# A nanobody against a cytochrome c domain-containing protein

The surface this nanobody covers is a short helix and its surroundings on a cytochrome c domain-containing protein from Actinomycetota. The helix displays isoleucine, methionine, alanine and leucine among acidic residues, and an adjoining loop carries arginines.

Target sequence: MRPHPLFAIAALLLAGACAGSPPPVPGADSGTADPVLVEGRGVWARSCSSCHAPDGSGGRGPSLRAMVERFPDSIDQMALVTEGRRGMPAFGGRYSDAEILAVVRYTREVLGTAPHPAGS

Starting nanobody (VHH) sequence: QLQLVESGGGLVQAGGSMRLSCAASGFSDKYLMGWHRQAPGKQRELVAKILGSITRYDDSVKGRFTISRDNTKNTVYLQMNSLKVEDTAVYYCAAERYGIDPYTYYWGQGTQVTVSS

Predicted structure:
């Protein structure tokens, strides 16, 4: 078996895979996490992260970093998610009000407070 | 026809209670419904909003006011308890919808609430 740069490349790829996960809810490892935020992270991972990136930085959909500033009242953000607009699908037929509020809270309280590298 | 018609305002003593009603003919459950108020010489300000089962309140009314909606009657309510003189204002029912273009607010005509000391 030859030592190969492919082995080193595979190791680098494994090290990078963790960057694609949505940020954890505070207290998840200790069992003290807000259960609404845990549910919100689940909805985020299933239905939102493919367009907005796992960390909410944006991709096909816009960045969600400034949601508290854009929507000072979270119910306005919830109304947008419920009905959708343009290229963002409506989620009101797929998720309950409680589930939509959960993901809205996750975007505001977890994604909105996570550090982001400048220029990345 | 889309119409918002408020009723239930009037004169009430401080510490009292009052319930406002908003007949919201033509407004489906897709509309974010709310109550706003405008005191003399002040800007119109949010009081409460409701979307489905979720409610939001201005901090000045939290614990004293309750917004509710009966979709079978197309009516939005504001239950006001422990009223204070500073709650004196014209109260407006409002509706808005995010999924259509252009985005607009719908307003009722307002109902006067006067809280006497």

Every structure here is predicted, and every outcome comes from comparing computed interfaces rather than from measurement. Numbering runs sequentially along each chain, not by an antibody scheme.

All three binding loops, CDR1 to CDR3, reach the target. Binder Leu32, Leu51, Ile54 and Tyr98 cover target Ile75, Met78, Ala79 and Leu80. Around them, binder Lys49, Arg56, Arg97 and Asp101 form salt bridges with target Asp76, Asp73, Glu83 and Arg85, respectively. Each mutant is made from, and compared with, the best sequence so far, called the working design.

1. If Ile54→Trp is made in CDR2, the working design is predicted to remain the better binder. Isoleucine rests against target Met78, whereas the mutant cannot be placed reliably on the target. The much larger indole ring may not fit there, and Ile54 stays.

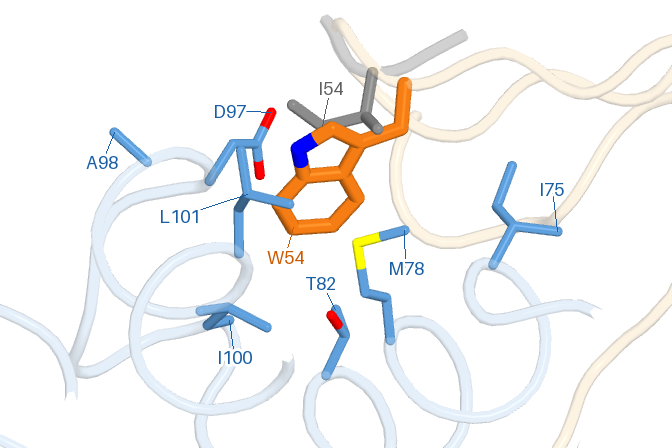
Ile54→Trp, with the old side chain gray, the new one orange and target residues blue, including Ile75, Met78, Asp97 and Leu101. Dashes in these pictures mark polar contacts in a single prediction; the description keeps to bonds found in a majority of the models.

2. Put simply, Arg97→Glu in CDR3 is expected to make the nanobody stick less tightly. Arginine lies against target Glu83 and forms a salt bridge with it; the mutant's binding geometry is uncertain. Reversing the charge plausibly sets two carboxylates against each other, so Arg97 is kept.

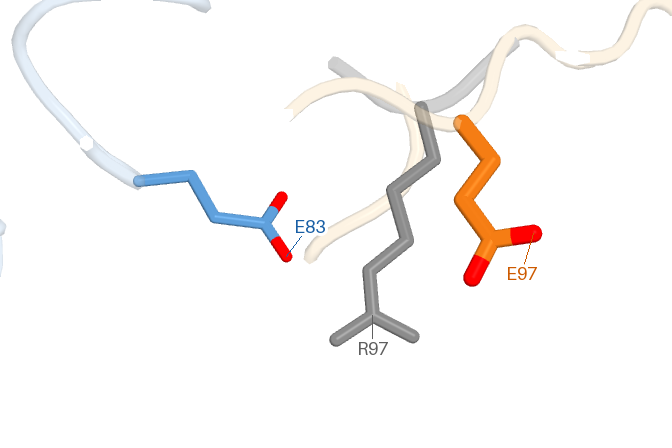
Arg97→Glu beside target Glu83, with the mutant laid onto the working design's pose.

3. The mutation under evaluation is Ser53→Lys in CDR2, and the result is a looser predicted binder than the working design. Serine hydrogen-bonds to target Asp97 through both its backbone and its side chain. Lysine might seem a natural partner for an aspartate, but no dependable arrangement emerges, perhaps because it is too long for such a close approach. Ser53 remains.

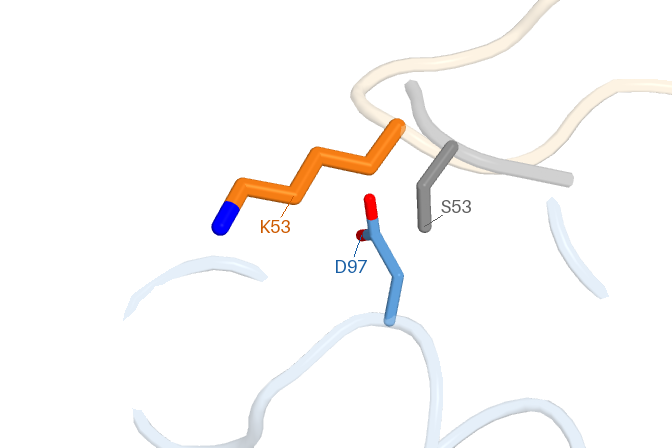
Ser53→Lys beside target Asp97.

4. The predicted binding outcome for Tyr98→Leu in CDR3, relative to the working design, is a loss. Tyrosine lies across target Asp76, Ala79 and Leu80 and hydrogen-bonds to Asp76. The mutant's contacts cannot be assigned with confidence, but leucine lacks both the broad ring and the hydroxyl, and either may matter. Tyr98 is retained.

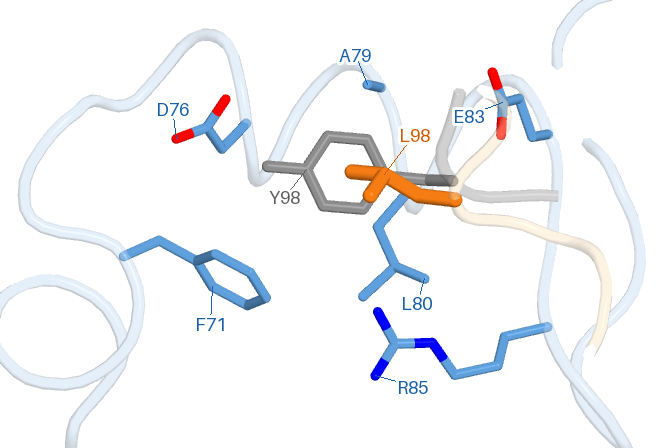
Tyr98→Leu among target Phe71, Asp76, Ala79, Leu80, Glu83 and Arg85.

5. If Leu51→Ile goes ahead in CDR2, the working design is expected to be the tighter binder of the two. Leucine nestles against target Ile75, Met78 and Ala79, while its isomer yields no trustworthy complex. Isoleucine branches closer to the backbone, which suggests that shape matters here as well as hydrophobicity. Leu51 stays.

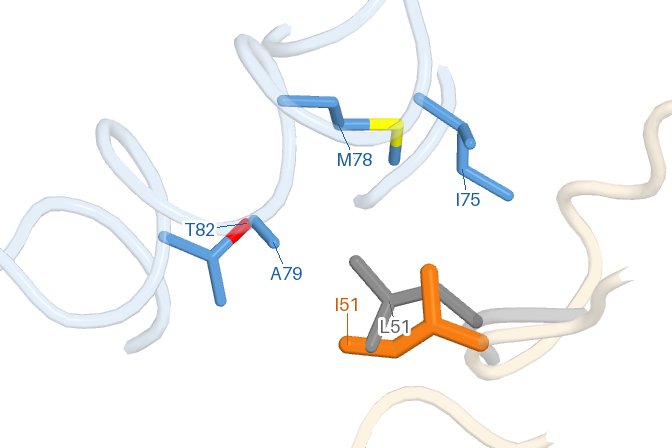
Leu51→Ile, laid onto the working design's pose, with target Ile75, Met78, Ala79 and Thr82.

6. In short, Tyr31→Thr in CDR1 is predicted to make the nanobody stick far more tightly. Neither residue keeps a steady contact with the target, and the changes appear elsewhere: binder Lys30 now lies against target Thr82 and Gly92, and binder Ile54 reaches target Ile75. Removing the bulky ring may let the loops settle closer, an indirect effect. This mutant becomes the working design.

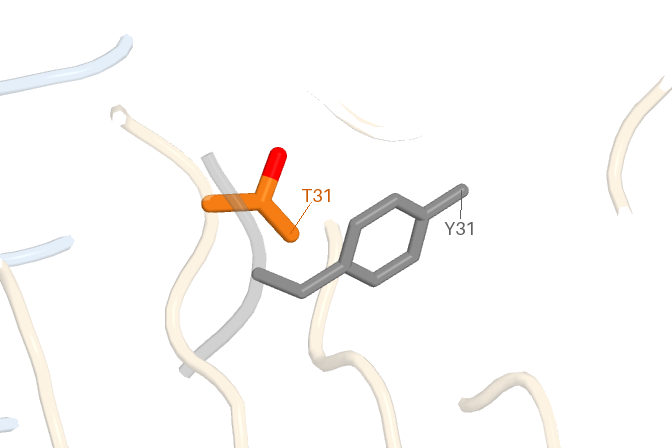
Tyr31→Thr, with no target residue near enough to be drawn.

7. Here Tyr103→Pro in CDR3 is evaluated, and the mutant is modelled as a tighter binder than the working design. Tyrosine only grazes target Arg85, whereas proline sits against it. The compact ring may fit the arginine better, and its restricted backbone may also steady the loop. Pro103 is carried forward.

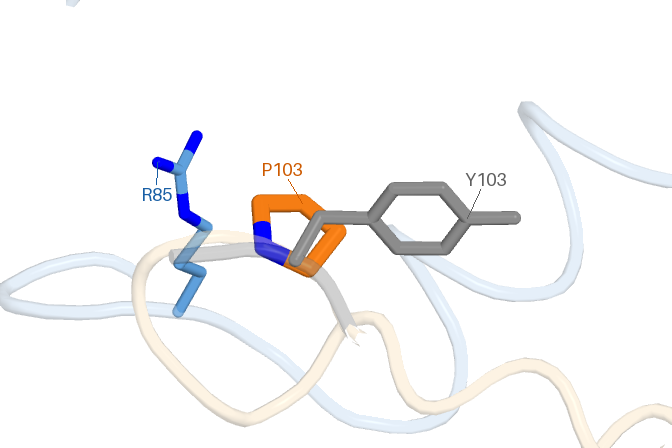
Tyr103→Pro beside target Arg85.

8. For Leu32→Pro in CDR1, the computed binding outcome against the working design is a large loss. Leucine covers target Ile75, Asp76 and Ala79 at the heart of the site, and the mutant has no well-defined placement. Proline has less reach and no backbone NH, so it probably gives up packing and may distort the loop. Leu32 is kept.

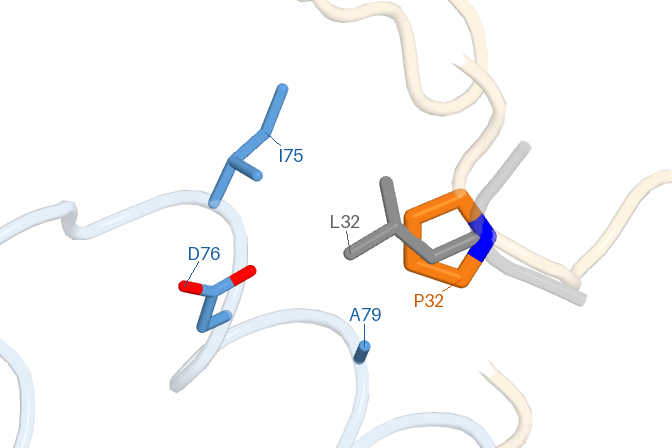
Leu32→Pro with target Ile75, Asp76 and Ala79.

9. If Gly52→His is introduced in CDR2, the working design is predicted to stay the stronger binder. Glycine hardly meets target Asp97, and histidine does press against it. However, binder Lys30 loses a hydrogen bond to the backbone of target Gly92, and binder Leu32 loses contact with target Asp76. Making room for the ring seems to disturb the fit elsewhere, so Gly52 stays.

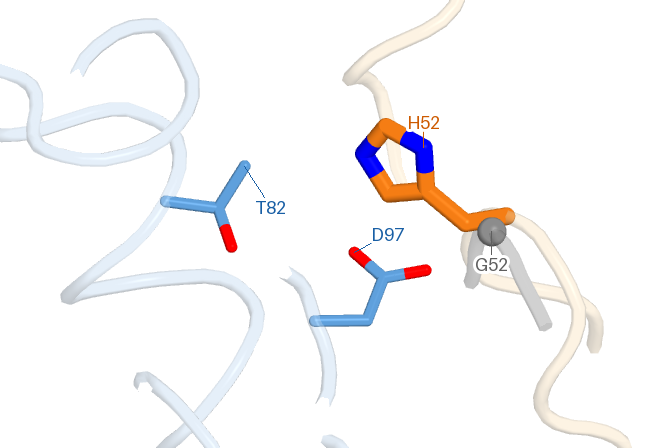
Gly52→His with target Thr82 and Asp97.

10. Put simply, Glu96→His in CDR3 tightens the nanobody's predicted hold. Glutamate puts a negative charge close to target Asp76, while histidine only brushes target Asp76 and Glu83. Relief of repulsion is the likely benefit, and it comes even though binder Arg97 loses its salt bridge with Glu83. His96 joins the working design.

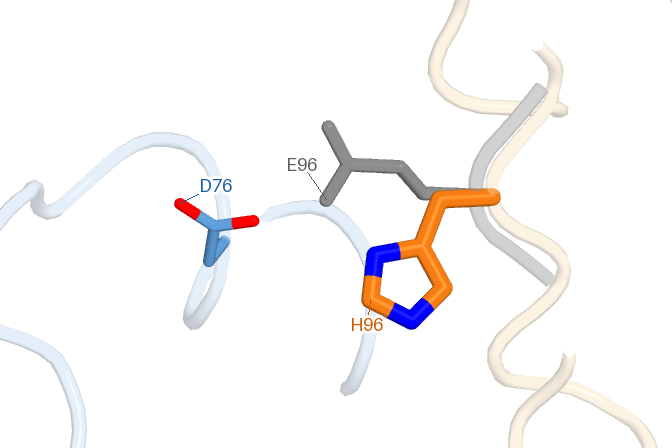
Glu96→His beside target Asp76.

11. The mutation examined is Ile100→Ala in CDR3, and the result is expected to bind about as tightly as the working design. Both side chains make only glancing contact with target Arg85, so isoleucine's extra bulk appears to add little. The working design keeps Ile100.

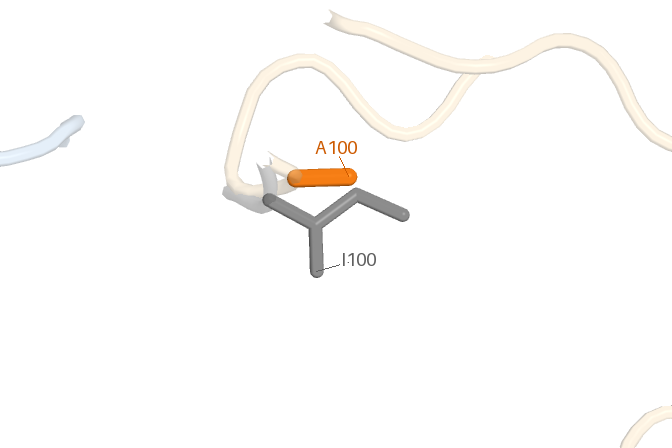
Ile100→Ala, with no target residue close enough to be shown.

12. The predicted binding outcome for Leu32→Pro, now made in the working design carrying His96, is a large loss. Proline touches target Ala79 but gives up leucine's contacts with Ile75 and Asp76. Nearby in CDR1, binder Lys30 loses both its packing and its hydrogen bond with target Gly92. This supports the idea that proline costs local coverage and also disturbs the loop. Leu32 remains.

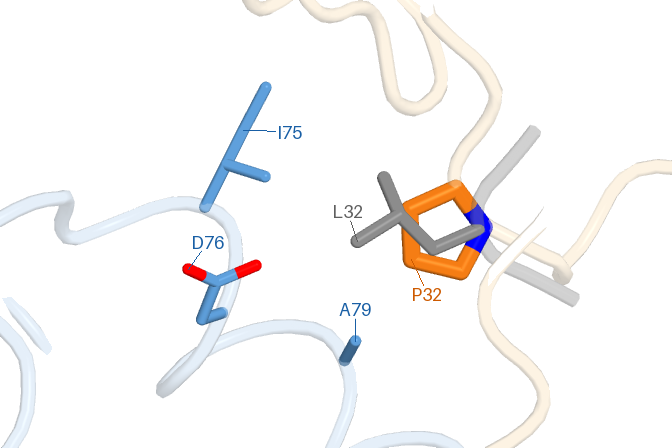
Leu32→Pro shown against target Ile75, Asp76 and Ala79.

13. If Ile54→Val is made in CDR2, the mutant is predicted to roughly match the working design as a binder. Valine preserves the contacts with target Ile75 and Met78 and adds one with Leu101, to no clear benefit. Set beside the tryptophan mutant, this suggests a position suited to a modest aliphatic side chain. Ile54 is retained.

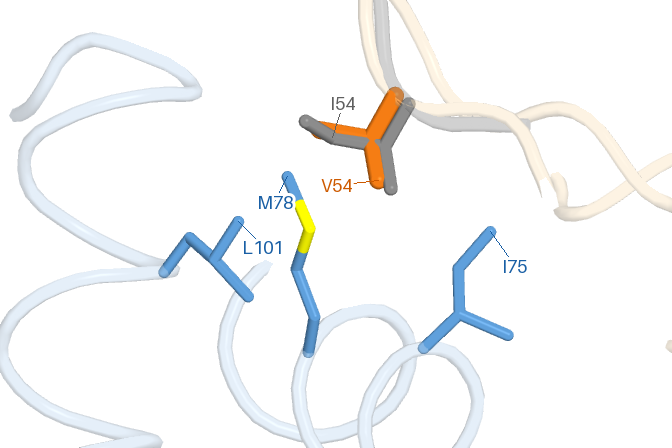
Ile54→Val with target Ile75, Met78 and Leu101.

14. In short, Arg56→Lys in CDR2 is expected to leave the nanobody sticking much as before. Lysine keeps the packing and salt bridge with target Asp73, but lacks arginine's contact with Ile75 and hydrogen bond to Ser74. The charge pair may be the more useful part, though no mutant removes it. Arg56 stays.

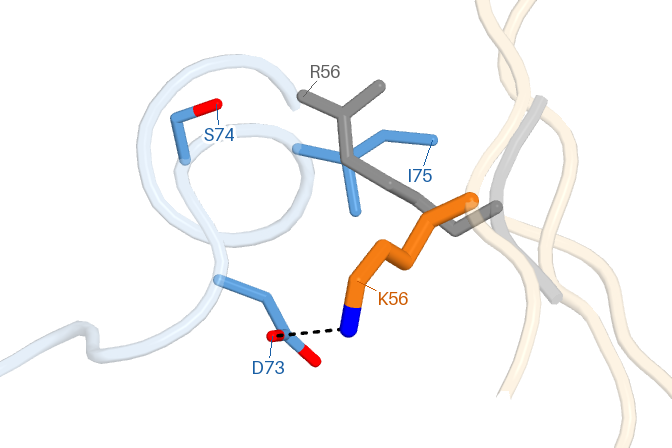
Arg56→Lys with target Asp73, Ser74 and Ile75.

15. With Arg97→Leu in CDR3 under evaluation, the modelled binder is about as tight as the working design. Arginine has only skimmed target Glu83 since His96 came in, and leucine does the same. Positive charge seems dispensable in this background, which fits repulsion as the reason glutamate fares worse. The mutation is not carried forward.

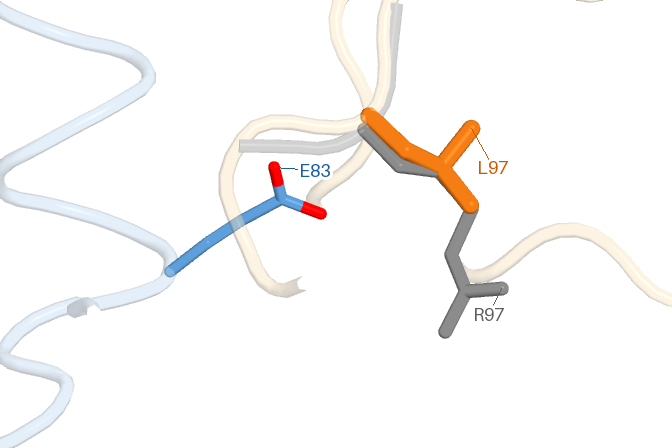
Arg97→Leu beside target Glu83.

16. For Ile100→Gln in CDR3, the computed binding outcome against the working design is a wash. Glutamine, like isoleucine, scarcely reaches target Arg85. Together with alanine, it points to a peripheral position that tolerates changes in size and polarity. Ile100 stays.

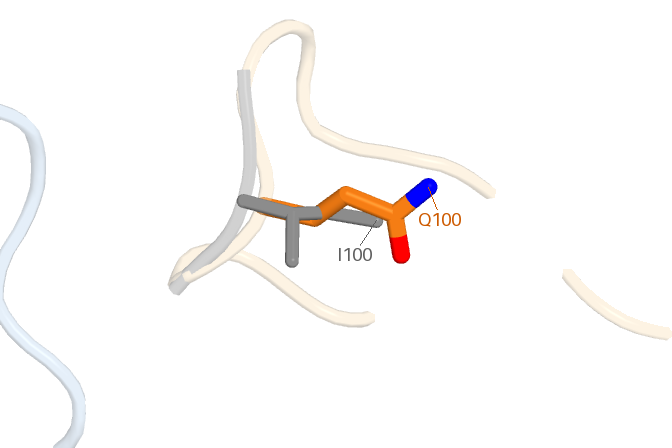
Ile100→Gln, with no target residue within drawing range.

The best design overall carries Tyr31→Thr, Glu96→His and Tyr103→Pro, and is predicted to bind far better than the starting nanobody, with a confidently modelled interface.

Final sequence: QLQLVESGGGLVQAGGSMRLSCAASGFSDKTLMGWHRQAPGKQRELVAKILGSITRYDDSVKGRFTISRDNTKNTVYLQMNSLKVEDTAVYYCAAHRYGIDPPTYYWGQGTQVTVSS

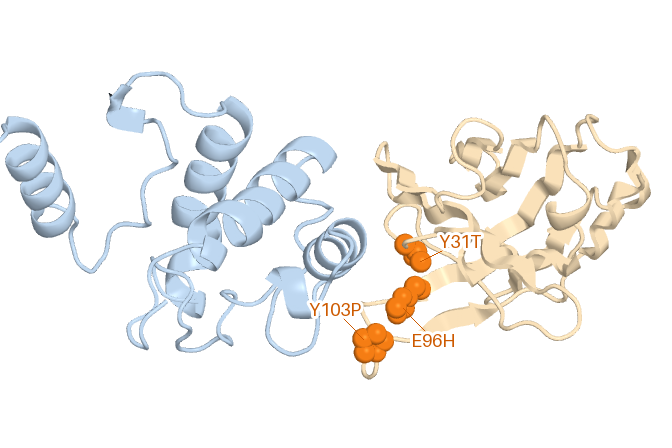
The whole final complex, with the target pale blue, the binder pale orange and the side chains of binder Thr31, His96 and Pro103 as orange spheres.

The predictions favor a binder that fits closely over the hydrophobic face of the target helix. That means leucines at binder positions 32 and 51, isoleucine or valine at 54, and Tyr98, which in the final model spans target Phe71, Asp76, Ala79 and Leu80. Near target Asp97 they favor the small binder residues Gly52 and Ser53. They also prefer threonine to tyrosine at 31, which appears to help binder Lys30 reach target Thr82 and Gly92, and proline at 103 against target Arg85.

Around this core, the favored design pairs opposite charges: binder Lys49 with target Asp76, arginine or lysine at 56 with target Asp73, and binder Asp101 with target Arg85 and Arg86, although positions 49 and 101 are untested. Binder position 100 is permissive, and 97 accepts leucine with His96 in place. The predictions argue against glutamate at 96 or 97 facing the target's acidic residues, bulky replacements at 52 to 54, isoleucine at 51, leucine at 98 and, most strongly, proline at 32.